Client: The target is a reactive intermediate/imine deaminase from Gammaproteobacteria.

Target sequence: MTTTKTSQAPAAIGPYSQACSFGGLTFVSGQLGLVPETGLLVSDDVVDQSHQALLNLKAIASAERLLMTDIVKLTLYLVDLSDFKRVNDVLSQTLLEPYPARATVGVAALPMGAKIEIDAIIANTHG

Starting binder: GETPLEVVRNDKRLQELKRQLRKHGFHLMIAIIPVGKVFKNGKLKTVYKYHLSLERKRGAEETEEAERIAEQAYERVRKIFEELAKQ

Computed backbone of the complex, before any changes:
């Protein structure tokens, strides 16, 4: 098992890695809409947070020389499922077909008062 | 008024350029990030910047045509955000 660490995404501030790779897959820790340089939410808006979370995910994938098109599974955690359509609009502008498998679920709360968290499983395409 | 995301999504020229890029195996990723607020016309308005990334599917070839289309898309995004800043 190997782990990922990059300064281009929010630092791990607890007992976790930005990503772990094993068995031909890379498992990316859930990304919040945190600005990498400050560790703070980019704003209180779910759309802004979605964009920032996807940039963070991209930065982690890039540190492993993986592409956004290598993502095979996304999981979205929303505090308010009424935001589903607005979040989908962001994803439709950031993802390319074929789309990954996806789950979207409502949760009671997220860390730091975030409105969305996105995690990913990425296929290792190094060989 | 429309949000920046709605303006980007509804811009027919940009969406056509993105569609052409997809035929060449490229996806233009656009992320819209707030960078501050300004007081304008009696209201506090959010100032946005954008981040562009040209995402490649594995095996896609960079051709002169794909490069030309990408440059047009970058310029279109720049113009969209210049107009948004005037509002």
């Amino acid at each position: 098992m190997t782990t990922t660490k990059t300064s281009q995404a929010p630092a791990a501030i607890g007992p976790y890695s930005q990503a772990c790779s094993f068995g031909g897959l890379t498992f990316v820790s859930g990304q919040l809409g945190l600005v990498p340089e400050t560790g703070l939410l980019v704003s209180d808006d779910v759309v802004d947070q979605s964009h920032q979370a996807l940039l963070n995910l991209k930065a982690i994938a890039s540190a492993e020389r993986l592409l956004m098109t290598d993502i095979v599974k996304l999981t979205l955690y929303l505090v308010d499922l009424s935001d589903f359509k607005r979040v989908n609009d962001v994803l439709s502008q950031t993802l390319l077909e074929p789309y990954p498998a996806r789950a979207t679920v409502g949760v009671a709360a997220l860390p730091m008062g975030a409105k969305i968290e996105i995690d990913a499983i990425i296929a290792n395409t190094h060989g | 008024g429309e949000t920046p995301l709605e303006v980007v999504r509804n811009d027919k020229r940009l969406q056509e350029l993105k569609r052409q890029l997809r035929k060449h195996g490229f996806h233009l990723m656009i992320a819209i990030i707030p960078v501050g607020k300004v007081f304008k016309n009696g209201k506090l308005k959010t100032v946005y910047k954008y981040h562009l990334s040209l995402e490649r599917k594995r095996g896609a070839e960079e051709t002169e045509e794909a490069e030309r289309i990408a440059e047009q898309a970058y310029e279109r995004v720049r113009k969209i955000f210049e107009e948004l800043a005037k509002q």

Consultant: All structures and outcomes discussed here are computed predictions, plausible but not confirmed by measurement.

Client: With the starting binder as template, what happens with glutamine in place of Ile32, leucine in place of Ile33 and glutamine in place of Tyr48?

Consultant: This mutant is predicted to bind far more weakly. On the template's first strand, Ile32 makes a backbone hydrogen bond to target His51, and Ile33 rests against target His51, Gln52 and Leu55. Tyr48, on the second strand, grazes target Asp48. The mutant has no reliable placement, and the changes cannot be judged separately.

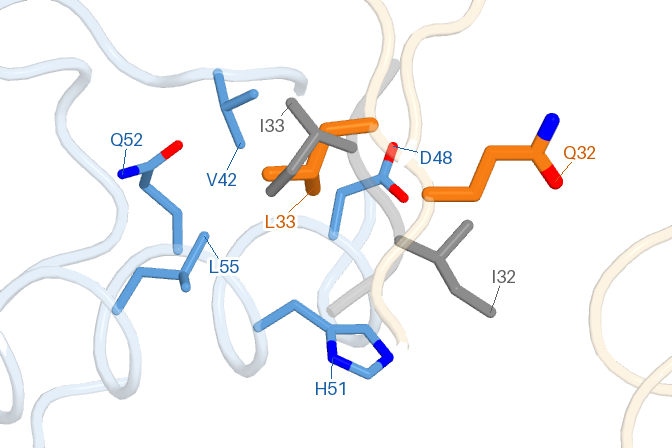
Glutamine in place of Ile32 and leucine in place of Ile33, with old side chains gray, new ones orange, and target residues including His51 and Leu55 blue. Only one of the repeated predictions is pictured each time, with dashes for its possible hydrogen bonds; only those that persist from model to model count as bonds in the text.

Client: What about tyrosine in place of His27?

Consultant: The calculation strongly disfavors it. This first-strand histidine hydrogen bonds to the target backbone at Gln93 and Thr94 and lies against Thr94, Leu95 and Leu96. No convincing complex emerges with tyrosine, whose longer side chain probably cannot reproduce that fit.

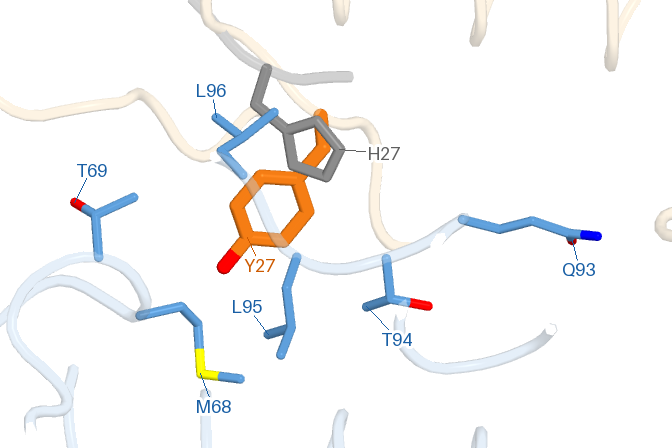
Tyrosine in place of His27, near target Gln93, Thr94, Leu95 and Leu96.

Client: And leucine in place of Glu55?

Consultant: Predicted binding is about the same, so the template keeps glutamate. This second-strand position loses its salt bridge to target Lys58, but leucine still touches that lysine and reaches target Met68. Nonpolar contact may make up for the lost charge pair.

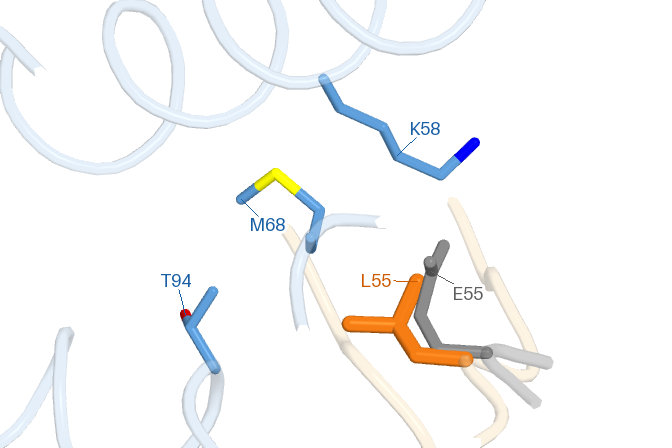
Leucine in place of Glu55, near target Lys58 and Met68.

Client: How does leucine in place of Lys18 fare?

Consultant: It is predicted to strengthen binding, and this mutant becomes the template. The lysine, in the second helix, hydrogen bonds to target Gln93, whereas leucine only brushes it. The contacts do not explain the gain.

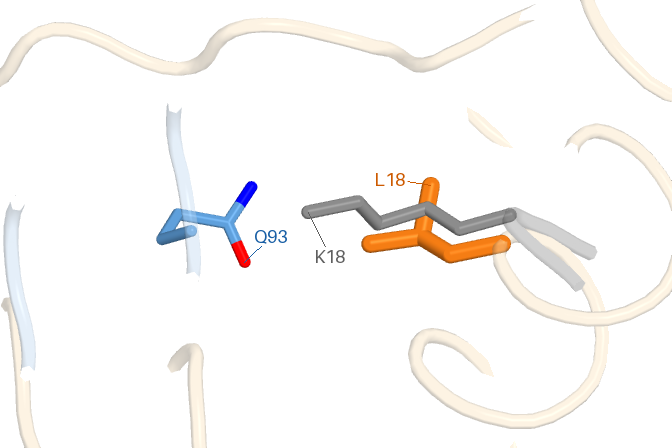
Leucine in place of Lys18, beside target Gln93.

Client: What about asparagine in place of Ile30, methionine in place of Ile33 and glutamate in place of Arg56?

Consultant: This is expected to be a much weaker binder, with no dependable bound structure. In the template's strands, Ile30 touches target Gln93, Ile33 meets the target helix bearing His51, and Arg56 contacts target Leu67 while its backbone bonds to Thr69. No single change can be blamed.

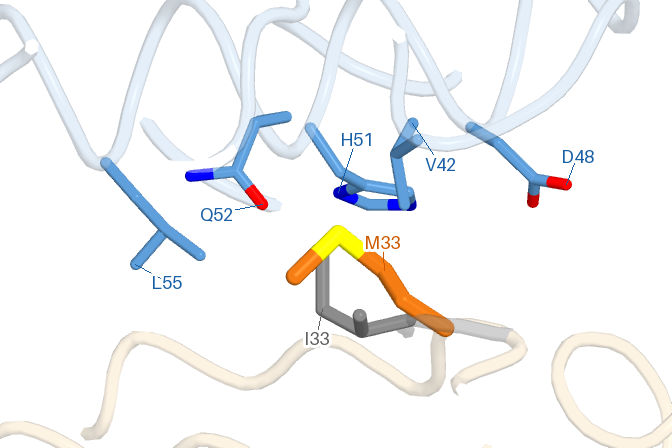
Methionine in place of Ile33, near target His51, Gln52 and Leu55.

Client: And tyrosine in place of Leu18, arginine in place of Ile30 and glutamate in place of Arg56?

Consultant: Together they are predicted to impair binding severely, leaving the new contacts uncertain. The template's Leu18 and Ile30 both border target Gln93, so larger residues might crowd it. Reversing the charge at binder position 56 could also contribute.

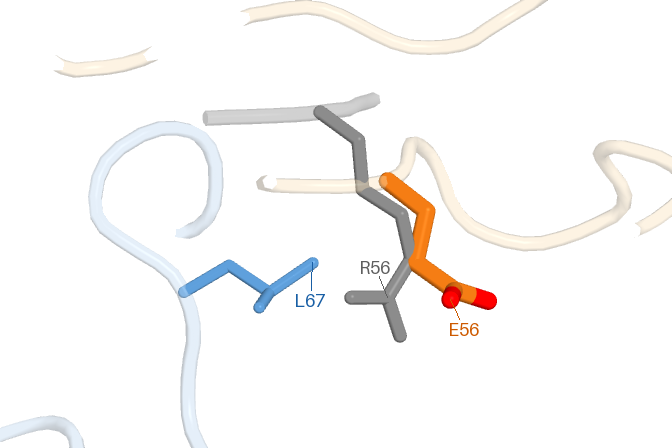
Glutamate in place of Arg56, beside target Leu67.

Client: What does phenylalanine in place of Leu28 do?

Consultant: The calculation is essentially indifferent, and the template stays. This first-strand leucine bonds to target Gln93 through its backbone, while phenylalanine makes only glancing contact. The side chain seems to contribute little to the interface.

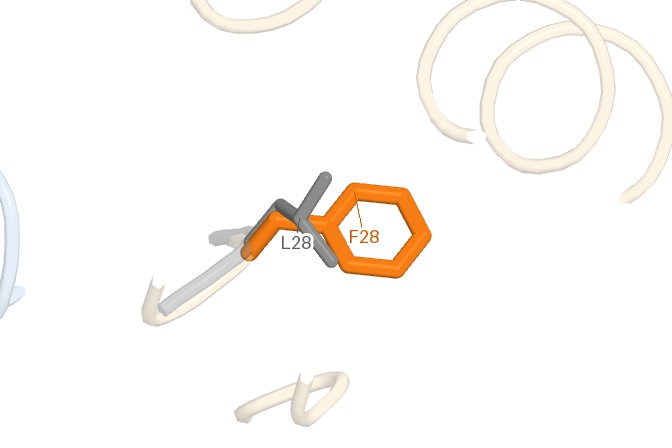
Phenylalanine in place of Leu28, with no target residue close enough to draw.

Client: What about valine in place of the binder's His51, asparagine in place of Ser53 and glutamate in place of Arg56?

Consultant: These second-strand changes are predicted to weaken binding greatly. Binder His51 leans on target Leu55 and Ser53 hydrogen bonds to target Lys58, but the mutant cannot be placed with confidence. Glutamate at binder position 56 recurs in strongly disfavored mutants, though always with other changes, so it is only a suspect.

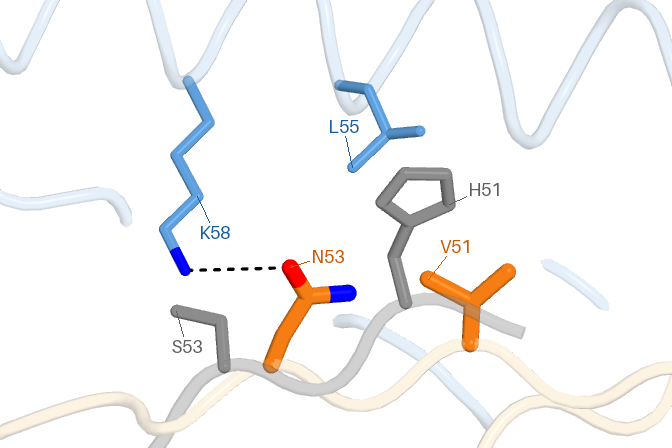
Valine in place of binder His51 and asparagine in place of Ser53, near target Leu55 and Lys58.

Client: And glycine in place of Ala31?

Consultant: That mutant is predicted to bind much more weakly and finds no clear position on the target. This first-strand alanine touches target His51 and Leu55. Glycine removes its methyl group and adds flexibility, probably costing both packing and strand stability.

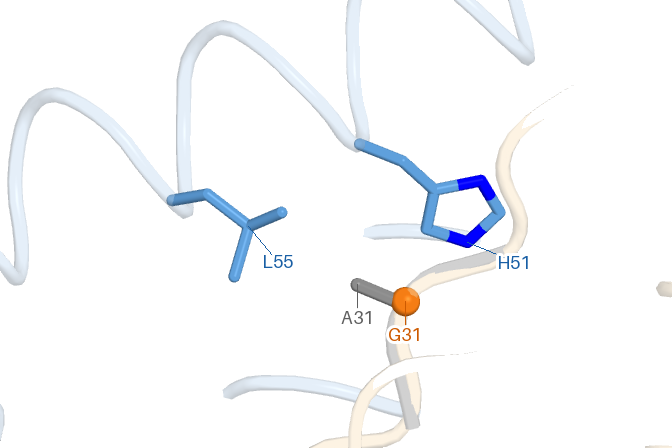
Glycine in place of Ala31, overlaid on the template's pose near target His51 and Leu55.

Client: How about glutamate in place of Arg22, glutamate in place of Ala31 and aspartate in place of Pro34?

Consultant: The combination is heavily disfavored by the calculation, with no trustworthy complex. In the template, second-helix Arg22 contacts target Leu96, Ala31 faces target Leu55, and first-strand Pro34 meets target Val42 and Asp48. Acidic groups plausibly suit neither those nonpolar residues nor the negative Asp48.

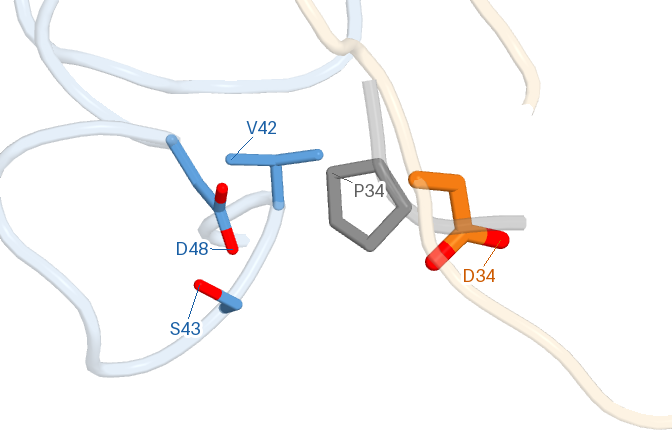
Aspartate in place of Pro34, overlaid on the template's pose near target Val42, Ser43 and Asp48.

Client: What about isoleucine in place of Phe26, alanine in place of Met29 and phenylalanine in place of Ala31?

Consultant: This mutant is expected to be a stronger binder and becomes the template. All three changes lie on the first strand. Phe31 spans target Leu54, Leu55, Lys58 and Thr94, taking over surface that Met29 covered, while Ala29 retains only Thr94. Either residue at position 26 just skims target Leu96. The new ring filling a largely nonpolar patch is a likely explanation, although its effect is not isolated.

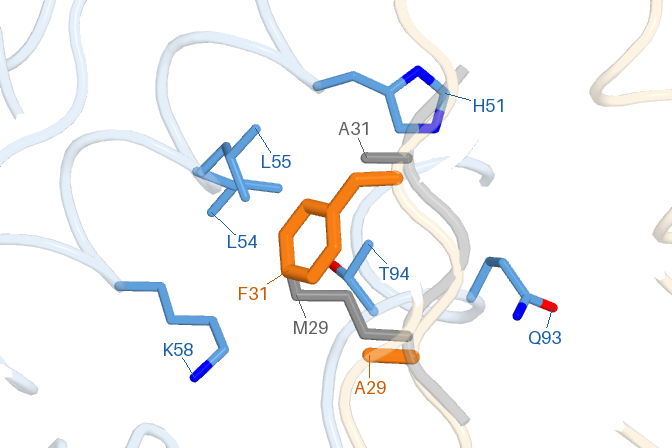
Alanine in place of Met29 and phenylalanine in place of Ala31, near target Leu54, Leu55, Lys58 and Thr94.

Client: And tyrosine in place of Ile30?

Consultant: It is predicted to weaken binding. Tyrosine keeps the contact with target Gln93 and adds a hydrogen bond, but Leu5, in the binder's first helix, loses target Asp89, Val90 and Gln93. The bulkier ring may nudge that helix away.

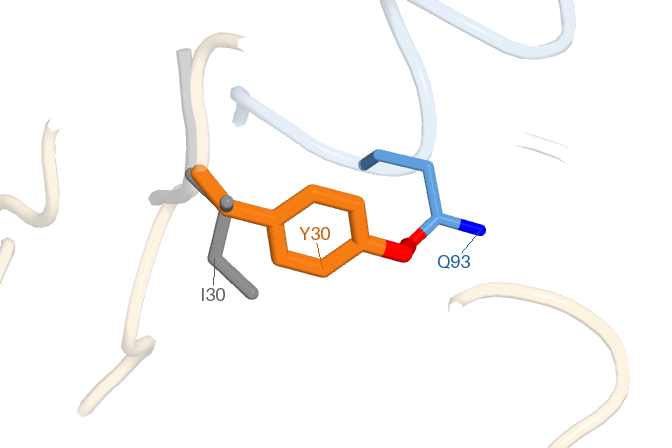
Tyrosine in place of Ile30, beside target Gln93.

Client: What does proline in place of Tyr48 do?

Consultant: A far weaker binder is expected. The light contact with target Asp48 disappears, as does a hydrogen bond from binder Arg9 to the backbone of target Asp89. Proline lacks a backbone amide hydrogen and may distort the second strand.

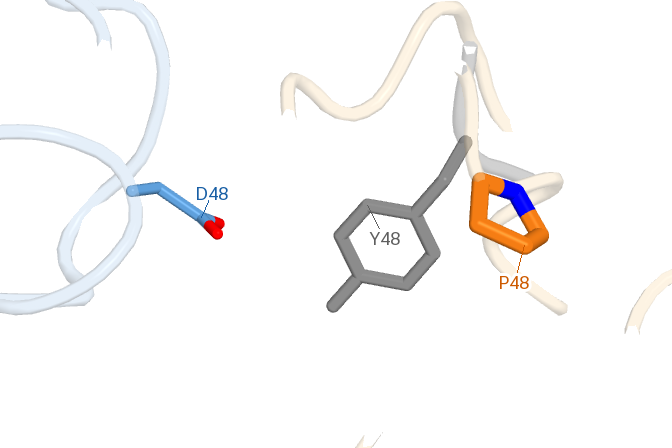
Proline in place of Tyr48, near target Asp48.

Client: And methionine in place of Ala29?

Consultant: The mutant is predicted to bind more tightly and is the new template. Alanine reaches only target Thr94, whereas the restored methionine also meets Lys58 and Met68. Its flexible nonpolar chain appears to fill space beside Phe31. Binder Gln15 also gains a hydrogen bond to target Gln93, and His27 shifts its bond from the target backbone at Gln93 to Thr94.

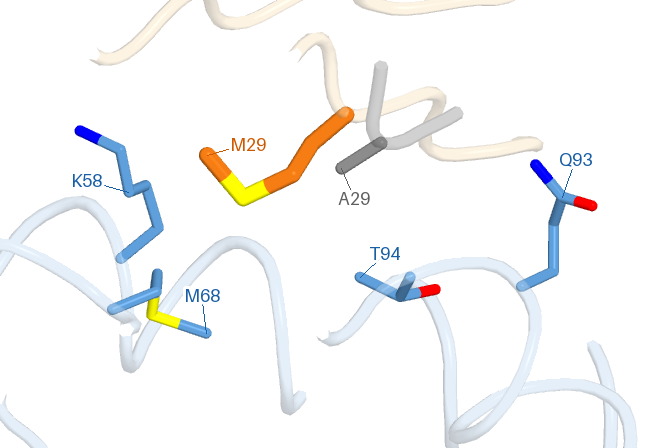
Methionine in place of Ala29, near target Lys58, Met68 and Thr94.

Client: What about phenylalanine in place of Leu5, leucine in place of His27 and glutamine in place of Phe31?

Consultant: These changes are predicted to impair binding. Leu27 keeps nonpolar contacts but lacks histidine's hydrogen bond, and Gln31 retains only target Leu55. The binder shifts, with positions 5 and 9 moving from target Asp89 toward Asp48. Losing the central ring and that hydrogen bond may let it slide.

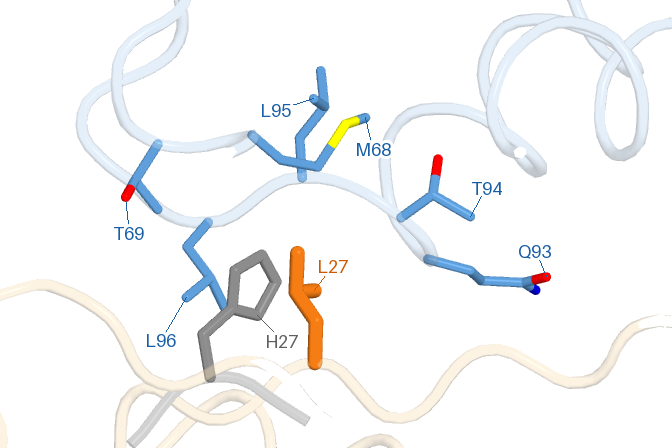
Leucine in place of His27, near target Met68, Thr94, Leu95 and Leu96.

Client: And methionine in place of Leu5, tyrosine in place of Arg9 and serine in place of Phe31?

Consultant: The calculation disfavors this mutant sharply and gives no settled arrangement. On the template's first helix, Leu5 touches target Val90, while Arg9 forms a salt bridge with target Asp89 and a hydrogen bond to Ser92. Tyrosine cannot supply that charge, and serine is much smaller than Phe31, so several losses may add up.

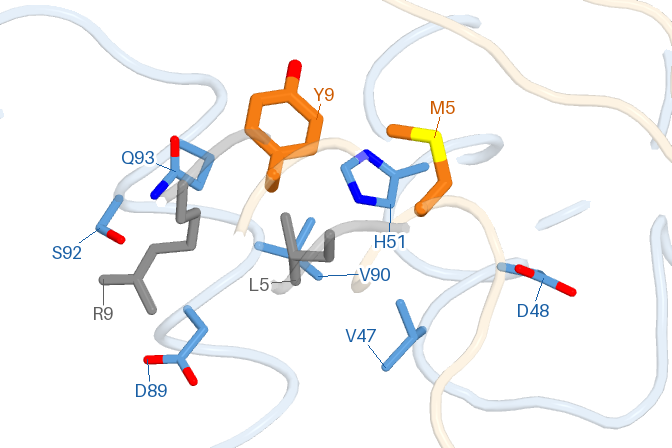
Methionine in place of Leu5 and tyrosine in place of Arg9, with target Asp89, Val90, Ser92 and Gln93.

Client: How about aspartate in place of Met29, serine in place of Ile32 and histidine in place of Arg58?

Consultant: Binding is predicted to weaken drastically, and the new contacts are unclear. The template's Arg58, in a loop, pairs with target Asp70 and hydrogen bonds to Thr125. Histidine is shorter and mostly neutral, aspartate brings charge toward target Met68, and serine offers target His51 less surface. Any of these could matter.

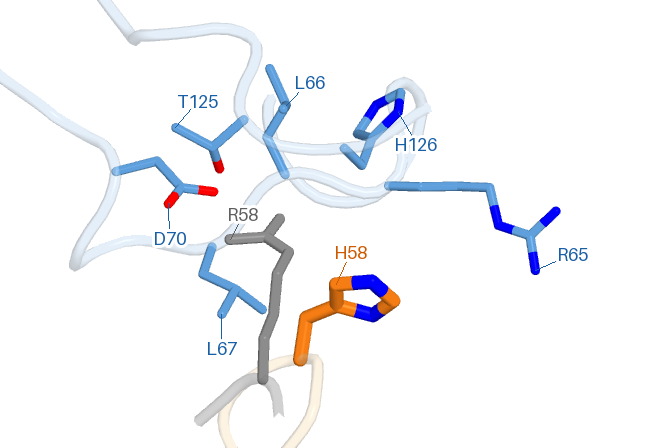
Histidine in place of Arg58, overlaid on the template's pose near target Leu67, Asp70 and Thr125.

Client: What about alanine in place of Ile33?

Consultant: Expected binding hardly changes, and the template keeps isoleucine. Alanine gives up the contacts with target His51, Gln52 and Leu55, and binder Tyr48 loses a hydrogen bond to target Asp48. Those interactions appear dispensable in this template.

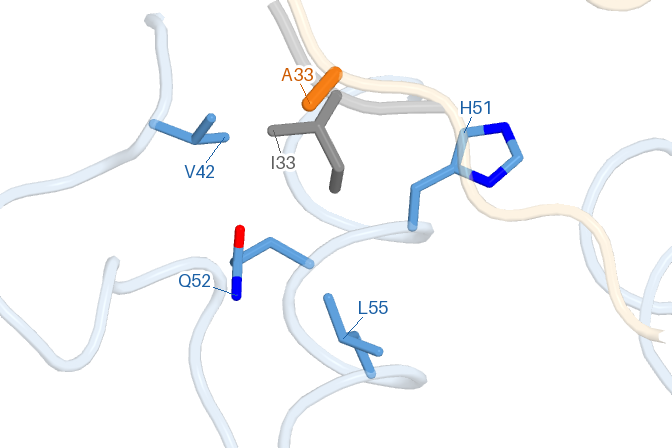
Alanine in place of Ile33, near target His51, Gln52 and Leu55.

Client: And phenylalanine in place of Leu5, histidine in place of Met29 and isoleucine in place of Phe31?

Consultant: This mutant is predicted to bind far more weakly, with no credible complex. The template's Met29 and Phe31 jointly cover target Leu54, Leu55, Lys58, Met68 and Thr94. Polar histidine and shorter isoleucine may fill that patch poorly, though extra bulk at position 5 could contribute.

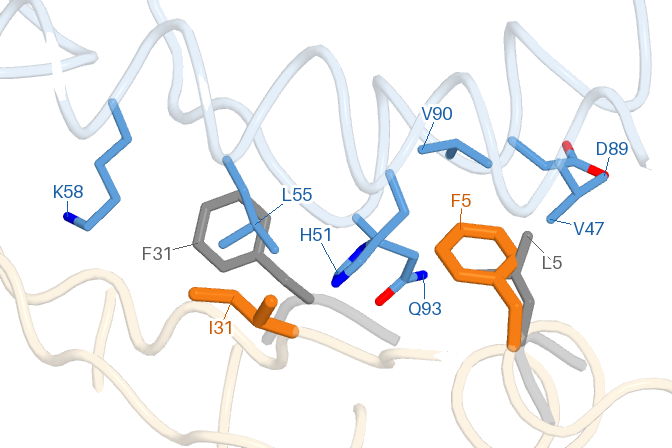
Phenylalanine in place of Leu5 and isoleucine in place of Phe31, with target Leu55, Lys58, Asp89 and Val90.

Client: Which design comes out best overall?

Consultant: The current template, which is expected to be a much stronger binder than the start and has a confidently predicted interface. It carries leucine in place of Lys18, isoleucine in place of Phe26 and phenylalanine in place of Ala31.

Its sequence: GETPLEVVRNDKRLQELLRQLRKHGIHLMIFIIPVGKVFKNGKLKTVYKYHLSLERKRGAEETEEAERIAEQAYERVRKIFEELAKQ

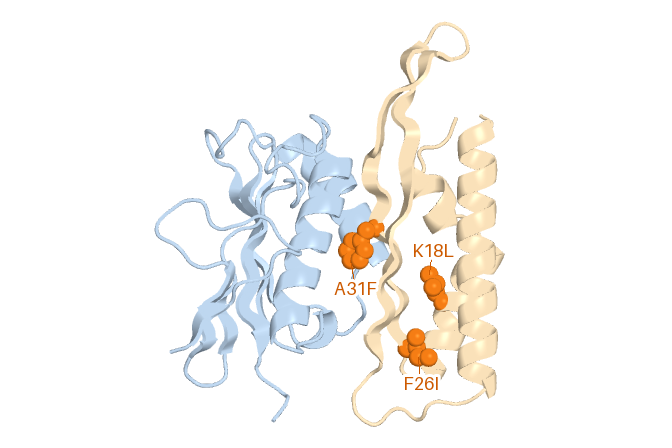
The final complex, with the target pale blue, the binder pale orange and side chains that differ from the start as orange spheres.

Client: What does this target want from a binder?

Consultant: The predictions favor a strand presenting large nonpolar side chains: an aromatic ring at binder position 31 against target Leu54 and Leu55, and methionine at 29 reaching target Met68. Nearby, they favor histidine at 27, bonding to the target backbone around Thr94. The best design also keeps Leu5 against target Val90, and Arg9 and Arg58 paired with target Asp89 and Asp70, although the evidence for these three comes only from combined changes.

Binder positions 28, 33 and 55 each tolerate a substitution, and leucine is preferred to lysine at 18. The predictions argue against glycine at 31, proline at 48 and tyrosine at 27 or 30, and, less directly, against polar or acidic side chains at 29 and 31 and glutamate at 56.